The target was reactive intermediate/imine deaminase, an enzyme that hydrolyzes reactive imines formed in amino acid metabolism. The site consisted mostly of loops, with a helix contributing one lysine.

Target sequence: MNSKKKIDTGGAVMGPYSPGISVKDHIWLSGQIDISQDGIEEQTKGTLTKIDGLLEAAGSSREDLVKVTVLMTDIGFYSTINEVYSEWLGDAMPPARAAYAVRDLPAGALVEIVCEAFRGSGVNES

Starting minibinder, 92 residues: SLLREIAEAVLELTEQEERAVLEPGRPAGPSEEAVERIRARIERLPPEVAGKAQTLREILGALARSRSWPSPRNALRTFASFKSALRQIRDA

Structure prediction before any mutation:
């Protein structure tokens, strides 16, 4: 059965989108931002925390990420985003990634992160 | 209900910031005291509405900093999106 399932964390959405969609074990998350935080380091951390919450709601985790796209409003943010991202990722195998600057992001966000995962793909060997 | 009252208060702030973008001689953003008063009320919401509380927290934080946003046109679009979400919460 290949029905789409909406990933839901109970918040209100701010437009015509789902926070995430799963079909079987494939997971697509809408781009995440954290406009409650000020500054690039704090927005990156908050955005990654929201991604963790959506992955958990989908029965998955950051170890299952297969593709990440990082959007920023200034390429000068790249090294700070990488430091926060690398620390957050820890020992997980890094997913495929694209990173680039754009002119603007919604609601004055400095960073937006778009993720795809495959549930169960990040099984660690013991 | 407390949730409805908070959503209405944040909606009024959103409308205030929207008007300020459209008017010459822009006033300062919302006062720190007003923001903190609403934030404290959000933190008193019960856990059953934690998702809505998080949405309110995010919108309030963004409004507190909206004057630093680089594009007035994108600010107005964002305020429209905030109002839609806030009405969903108010009317739930």
């Amino acid at each position: 059965m290949n029905s789409k399932k909406k990933i839901d964390t109970g918040g209100a959405v701010m437009g015509p989108y789902s926070p995430g969609i799963s079909v079987k074990d494939h997971i697509w998350l809408s781009g995440q931002i954290d406009i409650s935080q000020d500054g690039i380091e704090e927005q990156t951390k908050g955005t990654l925390t929201k991604i963790d919450g959506l992955l958990e709601a989908a029965g998955s985790s950051r170890e299952d990420l297969v593709k990440v796209t990082v959007l920023m409003t200034d390429i000068g943010f790249y090294s700070t985003i990488n430091e926060v991202y690398s620390e957050w990722l820890g020992d997980a195998m890094p997913p495929a990634r694209a990173a680039y600057a754009v002119r603007d992001l919604p609601a004055g966000a400095l960073v937006e992160i778009v993720c795809e995962a495959f549930r169960g793909s990040g099984v660690n060997e013991s | 209900s407390l949730l409805r009252e908070i959503a209405e208060a944040v909606l009024e702030l959103t409308e205030q910031e929207e008007r300020a973008v459209l008017e010459p001689g822009r006033p300062a953003g919302p006062s720190e005291e007003a923001v903190e008063r609403i934030r404290a009320r959000i933190e008193r919401l019960p856990p059953e509405v934690a998702g809505k509380a998080q949405t309110l927290r995010e919108i309030l934080g963004a409004l507190a900093r909206s004057r630093s946003w680089p594009s007035p046109r994108n600010a107005l679009r964002t305020f429209a999106s905030f109002k839609s979400a806030l009405r969903q919460i108010r009317d739930a």

All structures and binding outcomes below came from prediction, not measurement. The binder presented helices 3 and 4 and their connecting loop to three target loops, spanning roughly T9–P16, D34–D38 and D104–G108. Each mutant was made from, and compared with, the best design so far.

## Mutant 1: S81L

S81L, in helix 4, weakened predicted binding. The serine had rested against target M14 and hydrogen-bonded to its backbone. A leucine side chain cannot make that bond, but the mutant could not be placed reliably, leaving the cause uncertain.

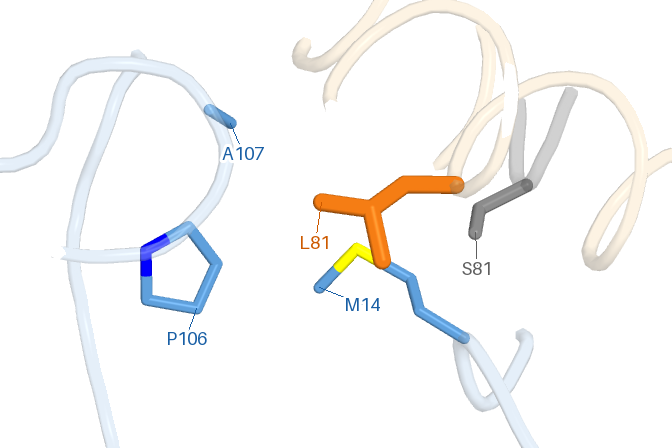
S81L, with the old side chain in gray, the new one in orange, and target M14, P106 and A107 in blue. In every panel, a dashed line is a polar contact in that particular model; the text counts only contacts that most of the models share.

## Mutant 2: T78I

T78I, also in helix 4, was computed to be unfavorable. Threonine had both touched target A107 and hydrogen-bonded to its backbone. Isoleucine is similarly branched but larger and lacks the hydroxyl, which may explain why no dependable complex emerged.

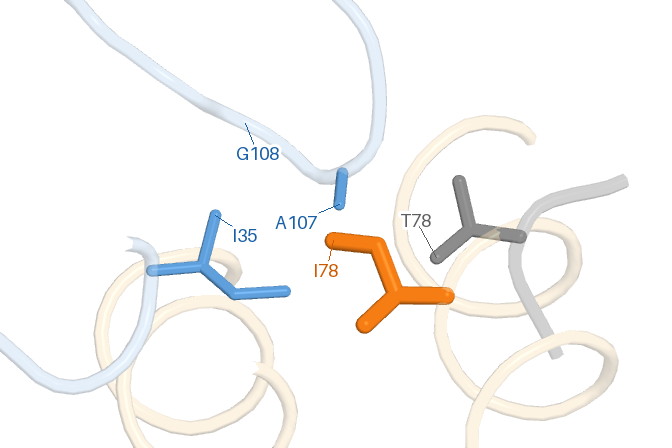
T78I overlaid on the earlier pose, with target I35, A107 and G108.

## Mutant 3: I59E

I59E, in helix 3, lowered predicted affinity. Isoleucine had made a hydrophobic contact with target M14. The mutant's placement was uncertain, but a carboxylate would probably pay to shed water beside methionine.

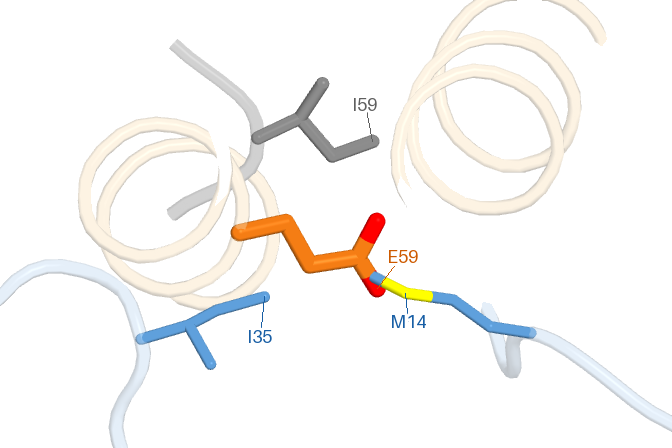
I59E overlaid on the earlier pose, with target M14 and I35.

## Mutant 4: E58R

The helix 3 mutant E58R underperformed in silico. Glutamate had touched target S36 and formed a salt bridge with K50, despite lying near the negative D34. Reversing the charge gave no trustworthy pose, suggesting that pairing with K50 mattered more than relieving repulsion from D34.

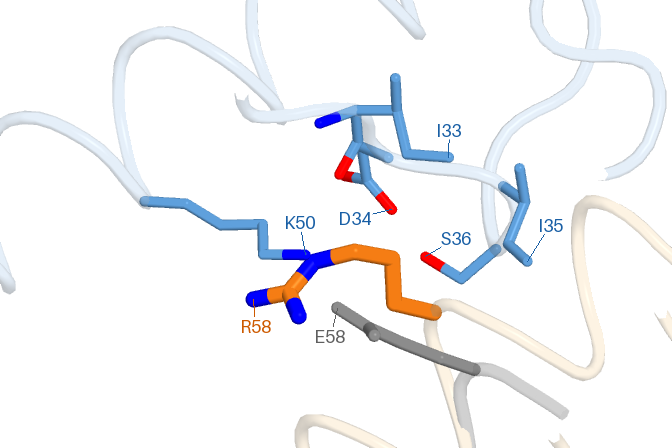
E58R overlaid on the earlier pose, with target D34, S36 and K50 among the residues drawn.

## Mutant 5: A85T

A85T, in helix 4, left predicted binding about the same. Both side chains only grazed target A12, V13 and M14, so the added bulk apparently found little to grip. Nearby contacts shifted without net benefit, and alanine stayed.

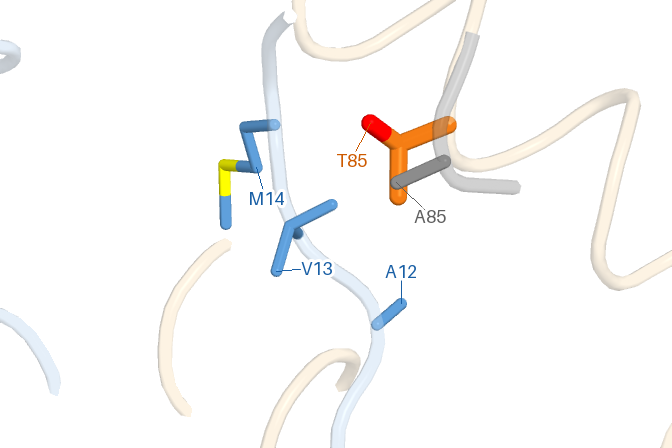
A85T beside target A12, V13 and M14.

## Mutant 6: R65E

Predicted binding was weaker with R65E in helix 3. Arginine had hydrogen-bonded to the backbone of target I35 and S36 and lain against D38. Glutamate cannot donate those bonds and might repel D38, although no reliable pose was available to confirm this.

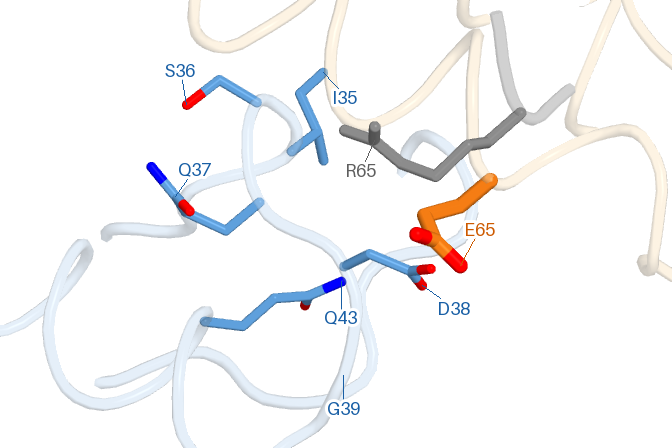
R65E overlaid on the earlier pose, near the target loop from I35 to G39.

## Mutant 7: A62L

A62L, in helix 3, was computed to be unfavorable. Alanine had sat directly against target I35, probably leaving too little room for leucine. The mutant's binding mode was unresolved, and the starting sequence remained the best design so far.

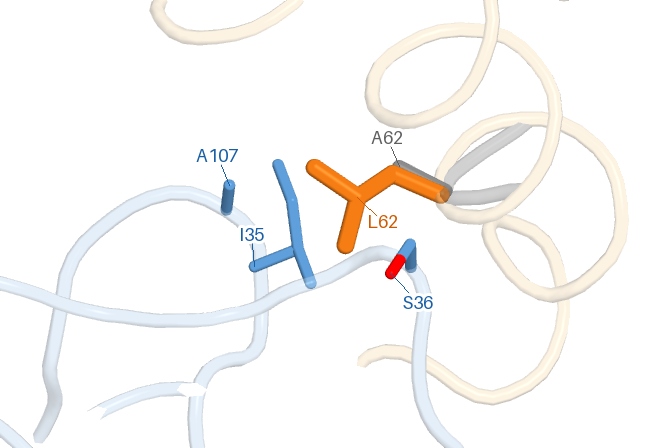
A62L overlaid on the earlier pose, with target I35, S36 and A107.

## Mutant 8: S84Y

Predicted affinity was far higher with S84Y in helix 4. Serine had made no lasting target contact, whereas tyrosine lay across V13, M14, G15 and P16. Its broad ring plausibly suited the exposed backbone and nonpolar surface of this loop.

The pose also shifted: binder K52, T55 and Q88 settled against target A12, while binder R65 and F82 lost some packing. S84Y was carried forward.

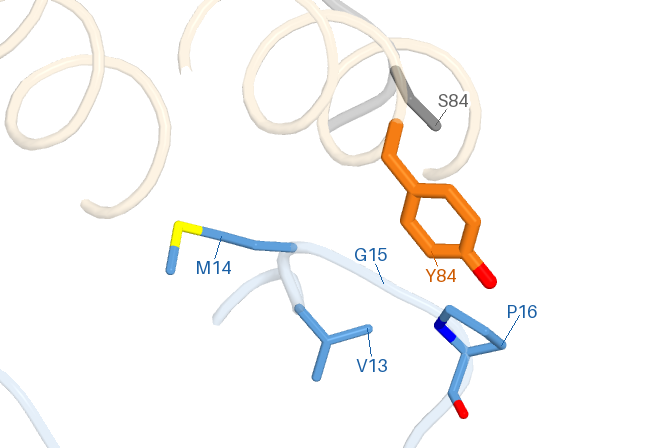
S84Y beside target V13, M14, G15 and P16.

## Mutant 9: S81L

With Y84 present, S81L was computed to be roughly neutral. Leucine kept the contact with target M14 and also reached P106 and A107, but the extra packing brought no evident benefit. Serine was retained.

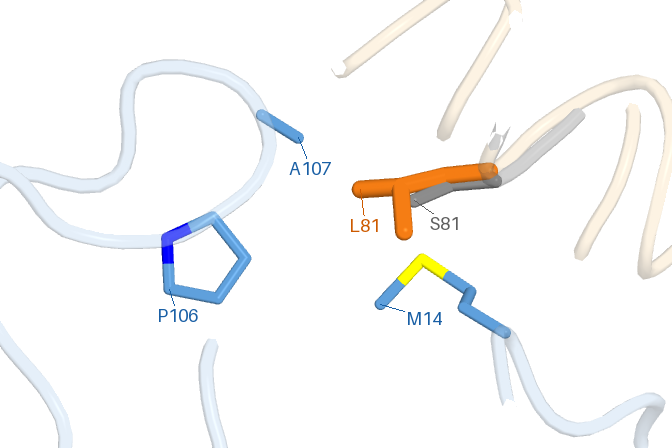
S81L beside target M14, P106 and A107.

## Mutant 10: G61A

G61A, in helix 3, strengthened predicted binding. Glycine had lacked a stable contact, while the new methyl group met target S36. Binder E58 gained packing and a backbone hydrogen bond with target I35, and binder R65 bonded to the backbone of target Q37, although two contacts with target A12 lapsed. Alanine may have filled a small gap and steadied the helix. It joined Y84 in the best design so far.

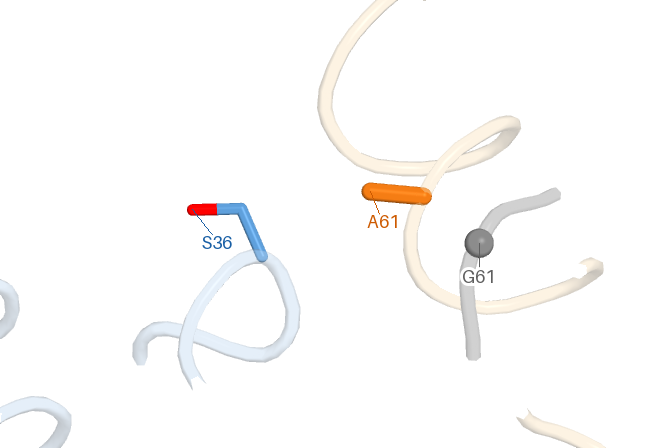
G61A beside target S36.

## Mutant 11: F82N

Predicted affinity was far lower with F82N in helix 4. In the best design so far, phenylalanine lay against target M14 and I35, but asparagine merely brushed M14. Binder E58 also lost its hold on target I35, and binder S81 its hydrogen bond to M14. A small polar amide probably could not replace a hydrophobic bridge between two loops.

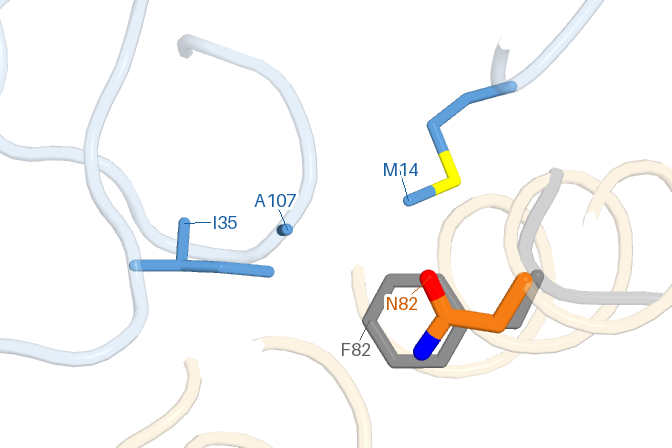
F82N beside target M14, I35 and A107.

## Mutant 12: W69H

W69H, in the loop between helices 3 and 4, underperformed in silico. Tryptophan had covered target A107 and G108 and hydrogen-bonded to the A107 backbone. Histidine held no consistent contact, and binder N74 and T78 lost their bonds to the same target loop. The smaller, more polar ring apparently failed to support this edge of the interface.

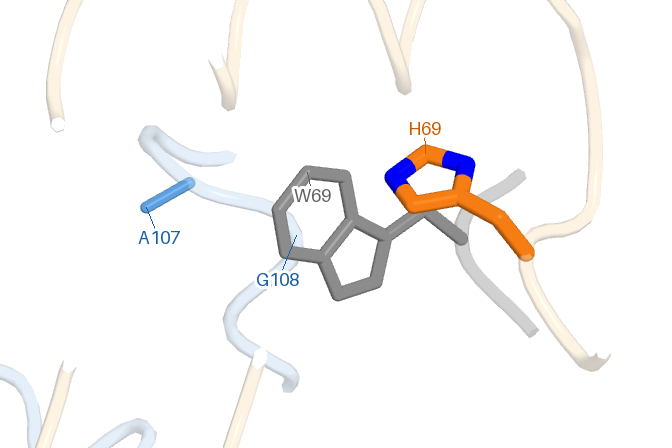
W69H beside target A107 and G108.

## Mutant 13: W69F

W69F left predicted affinity essentially unchanged. Phenylalanine still touched target A107, though without the hydrogen bond or the G108 contact. Together with the histidine result, this suggested that hydrophobic packing mattered more here than the bond. Tryptophan was kept.

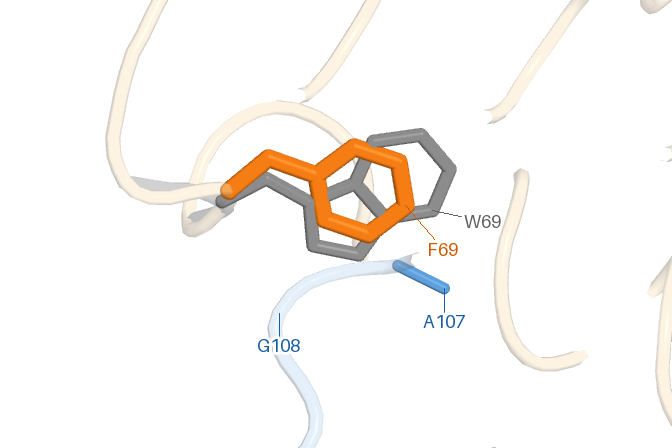
W69F beside target A107 and G108.

## Mutant 14: G51T

G51T, in helix 3, made little difference to predicted binding. Glycine had only skimmed target T9–G11, whereas threonine bonded to the T9 backbone and rested on G10 and G11. However, binder K52, T55 and N74 lost hydrogen bonds to target G10, A12 and G108, respectively. Gains and losses seemingly cancelled, and glycine stayed.

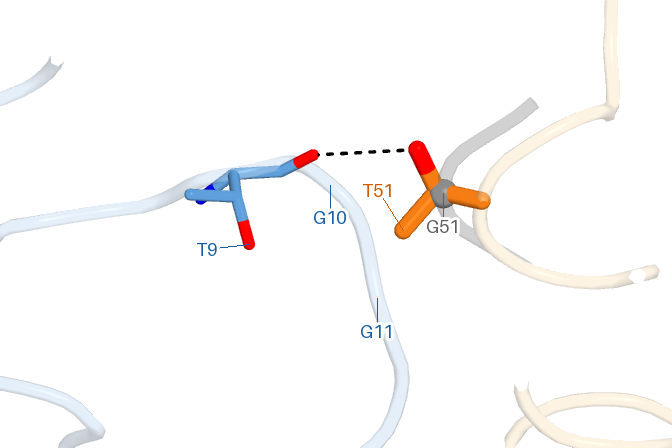
G51T beside target T9, G10 and G11.

## Mutant 15: L11R

The helix 1 mutant L11R roughly matched the best design so far in silico. Neither side chain engaged the target. Elsewhere, a salt bridge from binder R65 to target D38 and packing on target A12 appeared, while some contacts with target I35 and S36 disappeared. The substitution was not adopted.

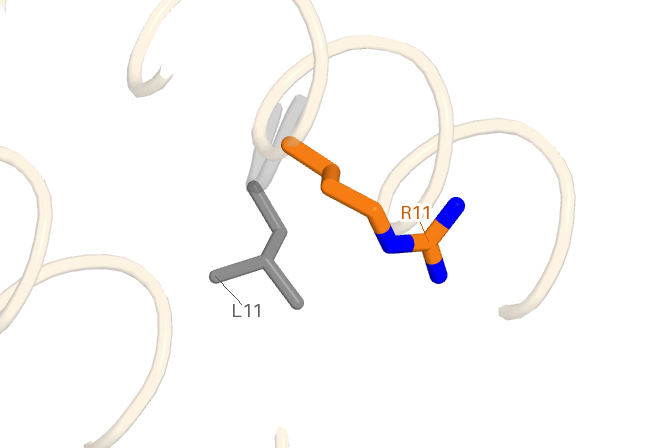
L11R, with the old binder overlaid on the new pose and no target residue near enough to draw.

## Mutant 16: R73E

R73E, in helix 4, was computed to be favorable. Neither residue touched the target consistently, and the only contact change was the loss of the hydrogen bond from binder S81 to target M14. The contacts therefore did not explain the gain. E73 was carried forward with A61 and Y84.

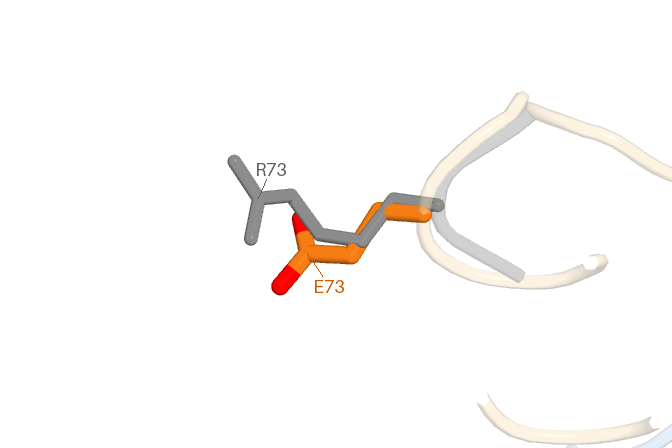
R73E, with no target residue near enough to draw.

## Mutant 17: S81L

On this background, S81L weakened predicted binding. Leucine again reached beyond target M14 to P106 and A107, and some new packing formed elsewhere. Yet binder E58 and A61 lost their packing against target I35 and S36, and binder W69 lost its bond to A107. Leucine had now been unfavorable in two computed backgrounds and neutral in another, suggesting that accommodating its bulk cost at least as much as it returned. Serine stayed.

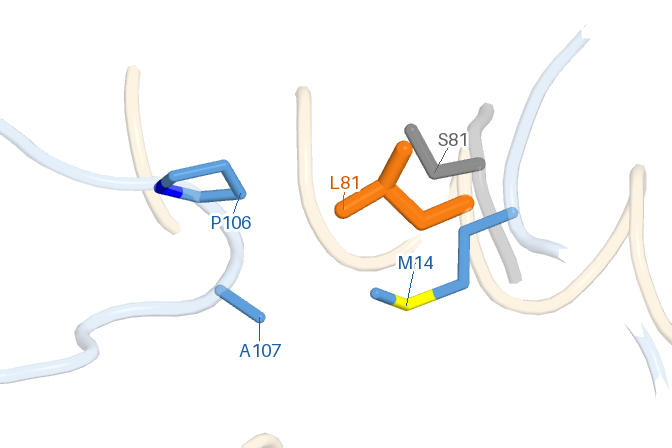
S81L beside target M14, P106 and A107.

## What the predictions favored

The best design overall combined G61A, R73E and S84Y. It had a confidently modelled interface and far stronger predicted binding than the start.

Final sequence: SLLREIAEAVLELTEQEERAVLEPGRPAGPSEEAVERIRARIERLPPEVAGKAQTLREILAALARSRSWPSPENALRTFASFKYALRQIRDA

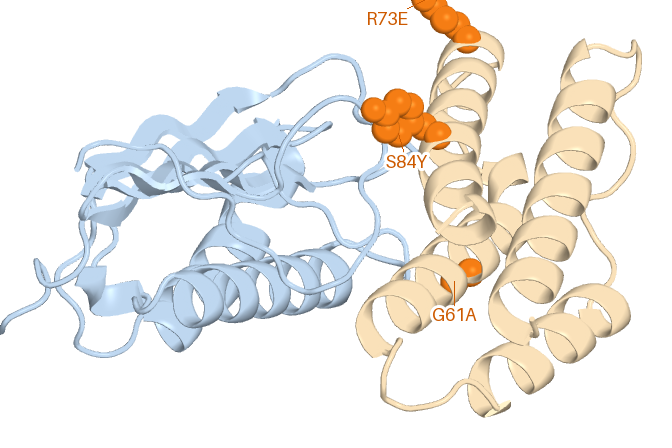
The final complex, with the target in pale blue, the binder in pale orange, and the substituted side chains A61, E73 and Y84 as orange spheres.

The predictions favored a hydrophobic center, with binder I59 on target M14 and F82 bridging M14 and I35. Aromatic rings flanked it: Y84 along target V13–P16, and tryptophan or phenylalanine at position 69 against target A107. They also favored well-matched polar groups, namely acidic E58 opposite target K50, and hydrogen-bond donors R65 and T78 facing exposed loop backbone. Small side chains suited the close approaches, with alanine at 61 and 62 and serine at 81. Glutamate was preferred to arginine at 73, for reasons the contacts did not reveal.

The predictions argued against polar replacements at binder positions 59 and 82, charge reversal at 58 or 65, histidine at 69, isoleucine at 78, and the bulk of leucine at 62 or 81.